# Designing a minibinder against an EF-hand domain-containing protein

The target is a metazoan EF-hand domain-containing protein.

Target sequence: MGNKVGVFTDEQIEAFQDCTFFTKKEILRIFRRFRELAPNAIPKVMSSVDTNRIRLPYQQVKAMTELKENPFCERICQVFSEDGTGALSFEDFLDLFSVLSEIAPRELKTVYAFKIYDFDGDNYLGKEDLRSTLRCLTRNELSEEEVEFVVEKVLEETDLDDDGKLSYIEFEHVISRSPDFMTTFHVRI

Starting binder sequence: SRNQEILRRVLELIEEVVESYVRSILDDDDDDDEDIAEIVDFLFSFLFFAVPLFYKLLREEERRERR

This is the structural model for those sequences.
Amino acid sequence: MGNKVGVFTDEQIEAFQDCTFFTKKEILRIFRRFRELAPNAIPKVMSSVDTNRIRLPYQQVKAMTELKENPFCERICQVFSEDGTGALSFEDFLDLFSVLSEIAPRELKTVYAFKIYDFDGDNYLGKEDLRSTLRCLTRNELSEEEVEFVVEKVLEETDLDDDGKLSYIEFEHVISRSPDFMTTFHVRI
Amino acid sequence: SRNQEILRRVLELIEEVVESYVRSILDDDDDDDEDIAEIVDFLFSFLFFAVPLFYKLLREEERRERR
Repeated sequence: MGNKVGVFTDEQIEAFQDCTFFTKKEILRIFRRFRELAPNAIPKVMSSVDTNRIRLPYQQVKAMTELKENPFCERICQVFSEDGTGALSFEDFLDLFSVLSEIAPRELKTVYAFKIYDFDGDNYLGKEDLRSTLRCLTRNELSEEEVEFVVEKVLEETDLDDDGKLSYIEFEHVISRSPDFMTTFHVRI
Repeated sequence: SRNQEILRRVLELIEEVVESYVRSILDDDDDDDEDIAEIVDFLFSFLFFAVPLFYKLLREEERRERR
């Protein structure tokens, strides 16, 4: 028995393509990345049940190159984890990469950025959400007084209805009205 | 002013985190060109909120001081 067995059926590939921005080649490459995180836990051939039920715990997913130095690694895993545990199925893993791909619309990325910053999941960025976001962004190097000052300033400048938190619409307004941030932020690739 | 100093420090720390992350990605032994494109877009998504928010705050504080 020296036959090559495909990881996925043609029907599974088509379903993934319908739900993502990826070609078959890209889906298979993403699966290789997924299996490399835990080769003993991920079978070489995936049934339709396997793609949703088999989950890699956060401790294995965080070793991923794209996540290990990302200050929002834990939040990203939590947001894309369909069962809410922070563990990712292959389907969750595909969704993560699909949103992050260059083809994904900026509007979609803005929705997920908001979800990542919404630590308590109440669909608002409250004071604790802003504190947590700022601490992640600065690797906890700010004093409590510095954090409180910045959080109060964020709300003072952006809270349209003065309720002490940012709605998605207020957040989206901040993003859309700062179109030159890429030209002022010099990131080398 | 004290306010501007805090906001500049926040921006400097954010830039250090971004630079460290980008360097970590570029130093990876896996140099598949398609992975690089995904990394660039992932970084863009990560930065899209934080930089404009704090940059806006710095600009507002600078405007107040010109008065």

All structures and binding effects described here are computed predictions, not experimental measurements.

Trial 1. What happens when the starting binder receives S24R, in its first helix? Result: The change is predicted to be deleterious. S24 rests against the target's E69, and an arginine might be expected to pair with that acid, but the model can no longer place the binder reliably. The long side chain may not fit where the serine sits, though there are no dependable new contacts to confirm this. The starting design remains the incumbent, the best design so far.

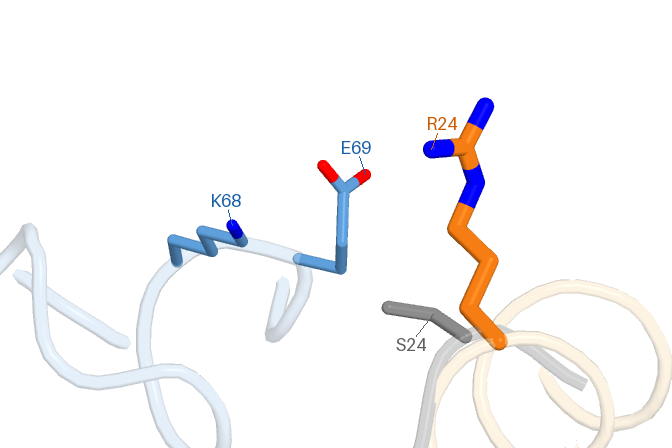
S24R beside the target's K68 and E69, with the old side chain in gray, the new one in orange and target residues in blue. These views use one predicted model apiece and draw its polar contacts as dashes; a bond that most other predictions lack is treated as absent in the text.

Trial 2. How does the binder fare with E34P in the loop between its helices, plus F46L and F48Y in the second helix? Result: The set is predicted to be beneficial. F46 offered a backbone hydrogen bond to the target's Y117. L46 keeps that bond and also nestles against the target's F72, I76, A113, I116 and Y117, so a branched aliphatic side chain may fit this hydrophobic pocket better than a ring. Y48 only grazes the target's F181, on which F48 rested, and position 34 has no lasting contact before or after. The binder also shifts on the target, and no single change can take the credit. All three are carried forward in the new incumbent.

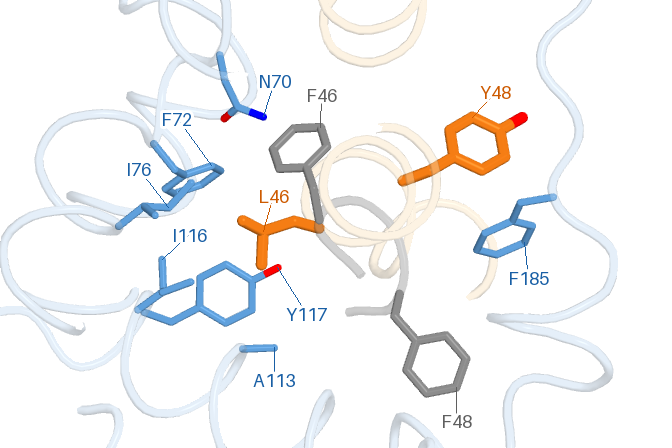
F46L and F48Y with the target's N70, F72, I76, A113, I116, Y117 and F185.

Trial 3. What follows from L26M in the first helix together with E61K in the second? Result: The pair is predicted to be strongly deleterious. M26 lies against the target's I189 just as L26 did. The binder's E61, however, formed a salt bridge with the target's K153, and K61 finds no stable partner. The binder moves, with its I25 leaving the target's T65 and its I36 and I39 leaving E66. Charge reversal is a plausible cause, although this trial cannot separate the two changes. Neither is kept.

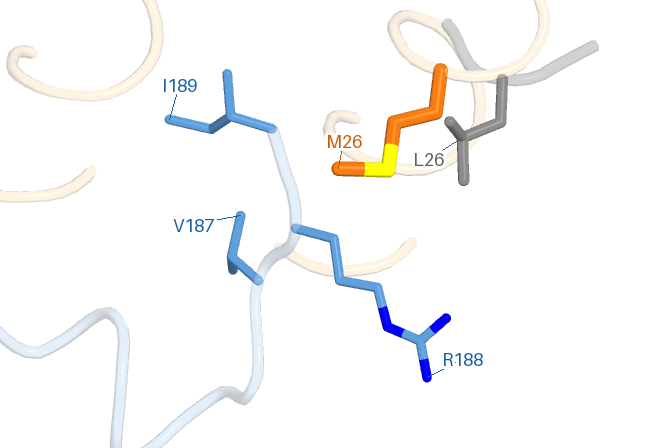
L26M near the target's V187, R188 and I189.

Trial 4. What is the effect of two new aromatic residues, V22F in the first helix and E38Y in the second? Result: Together they are predicted to be neutral. Binder position 22 trades the target's V187 for F185. E38 lay against the target's S101 and E102, close to the latter's negative charge, whereas Y38 lies along H186, V187 and R188. The combination seems to exchange contacts without a net gain, and the incumbent stays.

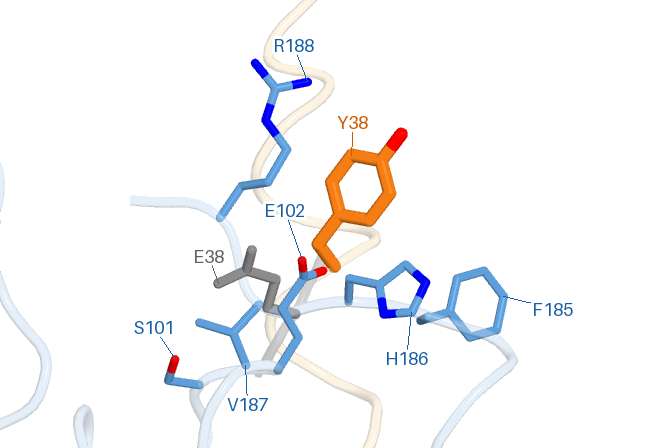
E38Y with the target's S101, E102, F185, H186, V187 and R188.

Trial 5. How do Y21R and V22I in the first helix, combined with L43F in the second, affect the design? Result: A strongly deleterious effect is predicted. In the incumbent, Y21 hydrogen-bonds to the backbone of the target's E66 and lies across E66, E69 and N70. The binder's V22 touches the target's V187, and its L43 touches E66. The variant has no trustworthy modelled position. Losing the tyrosine ring or crowding position 43 could be responsible, but the blame cannot be assigned, and all three changes are dropped.

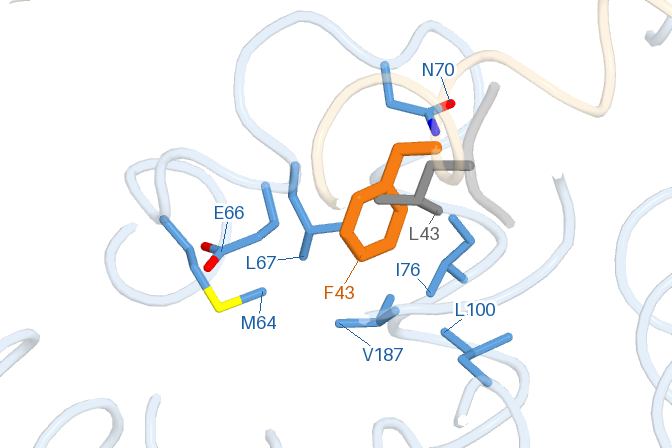
L43F among the target's M64, E66, L67, N70, I76, L100 and V187.

Trial 6. What does F42M, in the second helix, do on its own? Result: It is predicted to be strongly deleterious. F42 presses against the target's L100 and K109. M42 keeps L100 but lies toward S101 and E102 instead of K109. Nearby, the binder's I39 loses the target's L100 and its F44 loses F185. Methionine is hydrophobic too, so the result suggests that this site needs the breadth or rigidity of the ring. F42 is retained.

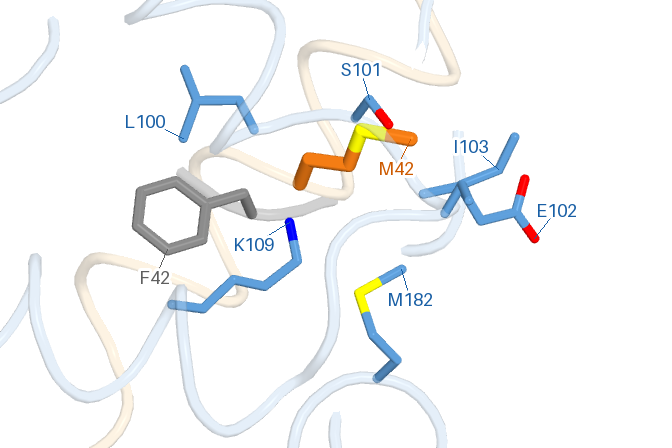
F42M with the target's L100, S101, E102, I103, K109 and M182.

Trial 7. What comes of pairing L13Q in the first helix with A50R in the second? Result: The prediction is strongly deleterious. L13 covers the target's T138, E141 and L142, while A50 sits just within reach of its L137 and F181. After the changes the model finds no convincing bound arrangement. Both put polar groups beside hydrophobic target residues, and arginine adds considerable bulk, so either could be at fault. The incumbent is unchanged.

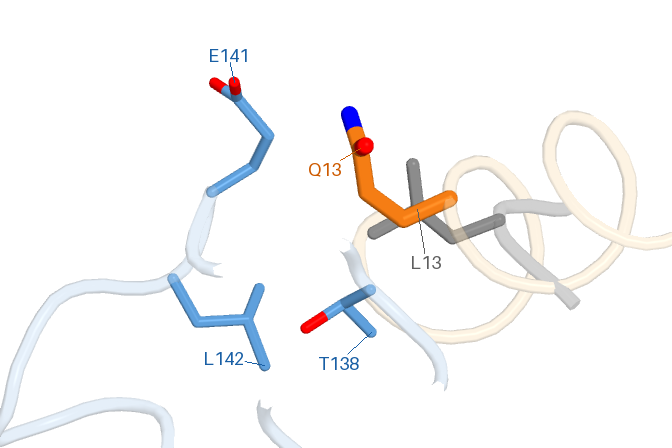
L13Q near the target's T138, E141 and L142.

Trial 8. How does the second helix respond to F42L? Result: This change is predicted to be deleterious, though less so than F42M. Of the phenylalanine's target partners, L100 and K109, leucine holds only L100. The binder's I36 and E38 also lose touch with the target's E66 and E102, respectively. Both replacements at position 42 give up K109, which supports the inference that the aromatic ring spans this site better than an aliphatic chain. F42 stays.

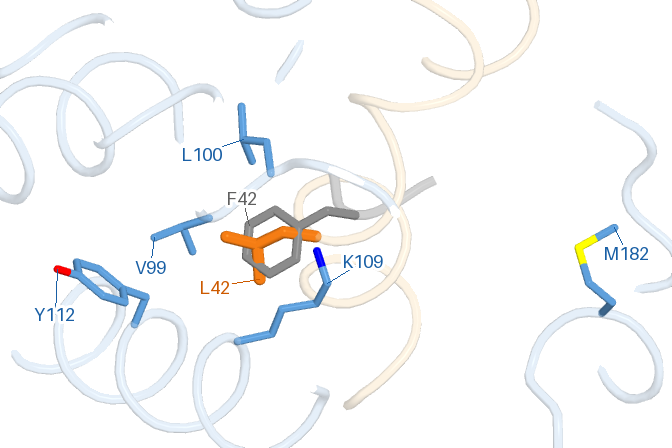
F42L with the target's V99, L100, K109, Y112 and M182.

Trial 9. What difference does Y48M make in the second helix? Result: It is predicted to be neutral. Y48 only skims the target's F181, while M48 settles against both F181 and F185. A flexible, nonpolar chain is a reasonable partner for these rings, yet the added contact brings no clear predicted advantage. The position appears tolerant, and the incumbent keeps Y48.

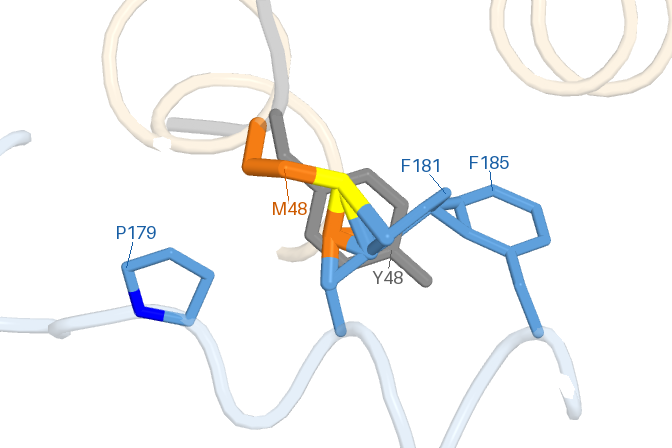
Y48M beside the target's P179, F181 and F185.

Trial 10. What happens with E61Q, near the end of the second helix? Result: The model predicts a strongly deleterious effect. Glutamine is about the size of glutamate but uncharged, and the salt bridge to the target's K153 dwindles to a faint touch. Farther away, the binder's D28 loses its hydrogen bond to the target's T65. This single change points to the negative charge as the important feature, in agreement with the lysine variant in trial 3. E61 is retained.

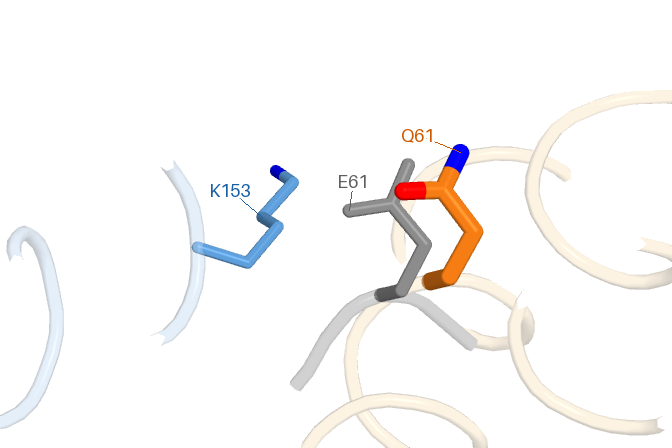
E61Q and the target's K153.

Trial 11. How does the design fare with F54V in the second helix? Result: The change is predicted to be beneficial. F54 lies against the target's V150 and V154, whereas the smaller V54 has no consistent target contact. Elsewhere, the binder's D41 comes near the like-charged E102 of the target. These contacts do not explain the gain, and relief of crowding is only a possibility. V54 is carried forward in the new incumbent.

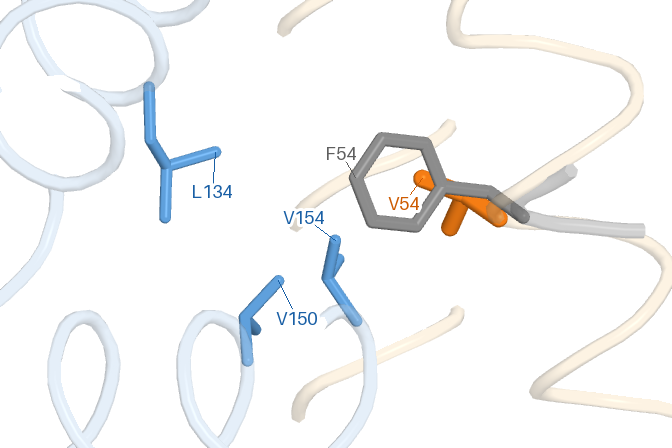
F54V with the target's L134, V150 and V154.

Trial 12. What is the consequence of L47Y, in the middle of the second helix? Result: It is predicted to be strongly deleterious. L47 fits among the target's N70, P71, F72 and L137, and Y47 keeps only L137. The binder is repositioned, with its I39 losing the target's F97 and L100 and its F42 losing K109. The larger, hydroxyl-bearing ring probably cannot occupy the leucine's space without displacing the helix. The change is discarded.

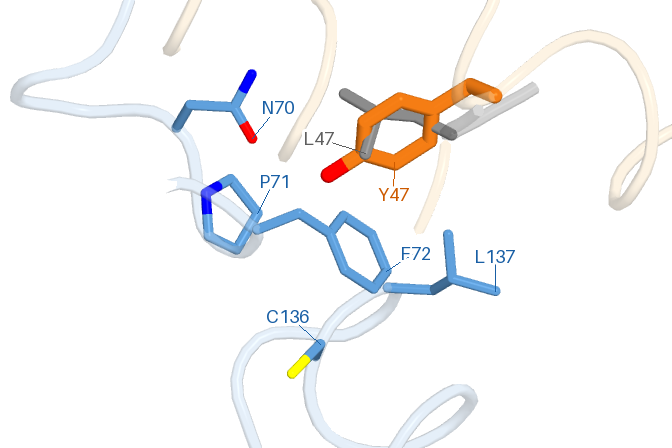
L47Y among the target's N70, P71, F72, C136 and L137.

Trial 13. What do I36A and A37Q do at the start of the second helix? Result: The pair is predicted to be neutral. I36 only brushes the target's R33, while A36 sits against its E66. A37 has no regular partner, and Q37 just reaches the target's I189. The binder's D35 and I39 gain the target's F97 and L96, respectively, but its L43 loses L67 and its L46 loses I76. Gains and losses may cancel, and neither change is adopted.

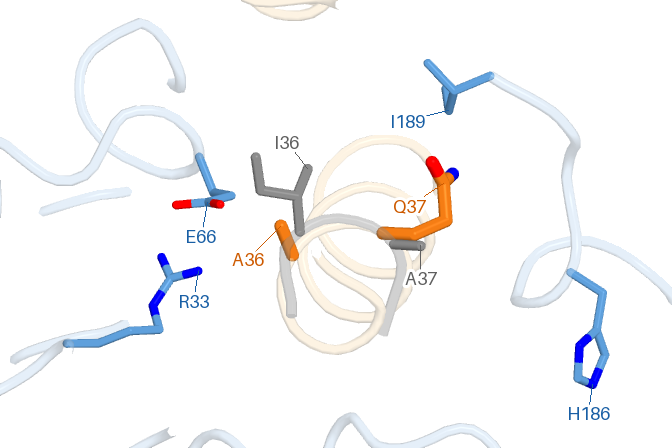
I36A and A37Q with the target's R33, E66, H186 and I189.

Trial 14. How do L13D and I25V in the first helix combine with L53M in the second? Result: Their joint effect is predicted to be deleterious. D13 keeps the target's T138, but gives up the leucine's packing against E141 and L142 and brings a negative charge near E141. V25 scarcely reaches the target's T65, on which I25 rested, and the binder's D28 loses its hydrogen bond there. M53 touches the target's V154 as L53 did. The first-helix changes are the likelier culprits, though neither is isolated. The incumbent stands.

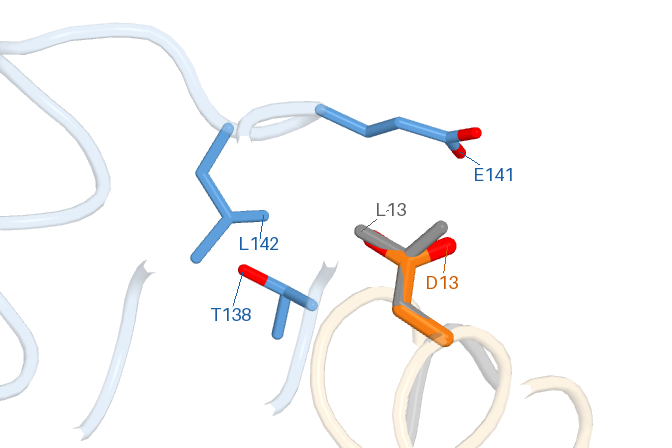
L13D beside the target's T138, E141 and L142.

Trial 15. What does L13R alone do in the first helix? Result: It is predicted to be deleterious. R13 retains the leucine's contacts with the target's T138 and E141 and adds a salt bridge to E141, but it loses L142. Glutamine, aspartate and arginine at this position have each appeared in poorer designs, although only arginine is tested alone. A reasonable inference is that hydrophobic cover of L142 matters more than charge pairing with E141. L13 remains.

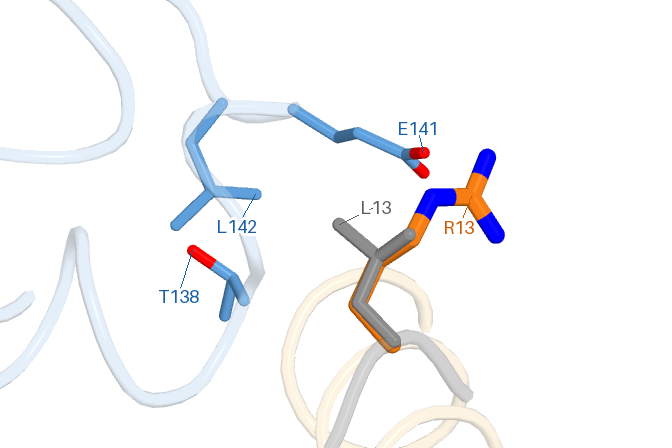
L13R beside the target's T138, E141 and L142.

Trial 16. What follows from I36S and E38G at the start of the second helix? Result: A beneficial effect is predicted. Where I36 hardly met the target's R33, S36 lies against its E66 and hydrogen-bonds to it. G38 gives up the backbone hydrogen bond that E38 made with the target's E102, and only lightly touches L100, S101 and E102. The binder's D33 gains a salt bridge to the target's R33, and its D35 and A37 reach F97 and E102, respectively. Smaller residues may let this end of the helix seat better, and the serine supplies a bond that the alanine in trial 13 cannot. The two contributions are not separated, and both changes are carried forward.

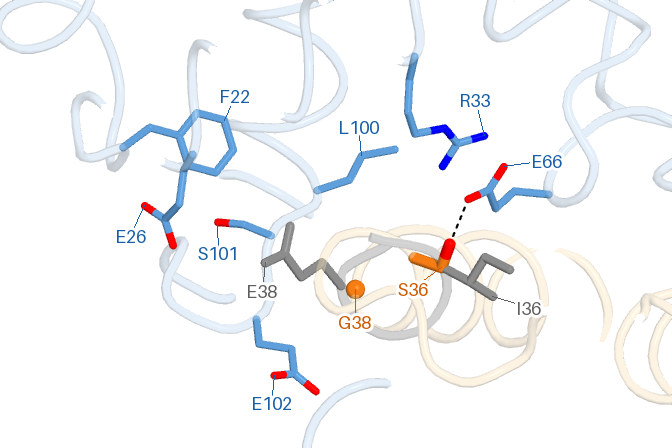
I36S and E38G with the target's F22, E26, R33, E66, L100, S101 and E102.

The design from trial 16 is the best overall, carrying E34P, I36S, E38G, F46L, F48Y and F54V. It is predicted to be far better than the starting binder, and its interface is modelled with confidence.

Final binder sequence: SRNQEILRRVLELIEEVVESYVRSILDDDDDDDPDSAGIVDFLFSLLYFAVPLVYKLLREEERRERR

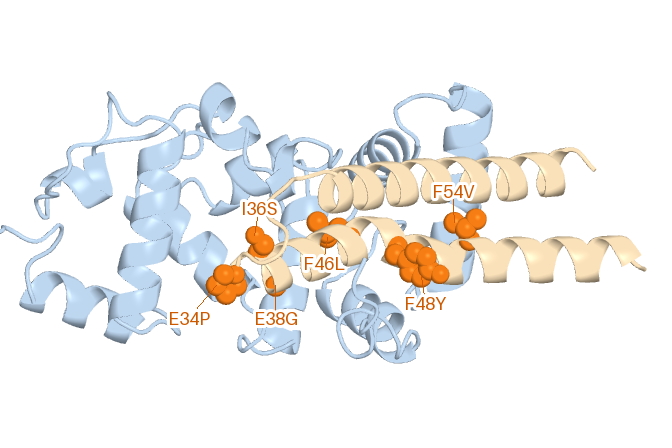
The whole final complex, with the target in pale blue, the binder in pale orange and side chains that differ from the start as orange spheres.

What does this target want from a binder? The predictions favor a second helix whose hydrophobic side chains are matched in shape to their sites. Binder position 42 favors phenylalanine, which in the final model meets the target's I76, L100, K109, Y112, A113, I116 and M182. Position 47 favors leucine against the target's N70, P71 and F72. Leucine also suits position 46, beside the target's F72, A113, I116 and Y117, though it is tested only alongside other changes. The binder's I39 and F49 extend this hydrophobic face but are never varied.

On the first helix, the predictions favor leucine at position 13 over the target's L142, and serine over arginine at position 24. Y21 keeps its hydrogen bond to the backbone of the target's E66, although its individual value is not established. On the second helix, they favor an acid at position 61 to pair with the target's K153, valine over phenylalanine at 54, and the combination of serine at 36 and glycine at 38. Position 48 accepts tyrosine or methionine about equally.

The changes to avoid, by these predictions, are replacing the ring at 42 with methionine or leucine, putting tyrosine at 47, making 13 polar or charged, and removing the negative charge at 61. An added contact or salt bridge does not by itself improve predicted binding, especially when it displaces packing that already fits.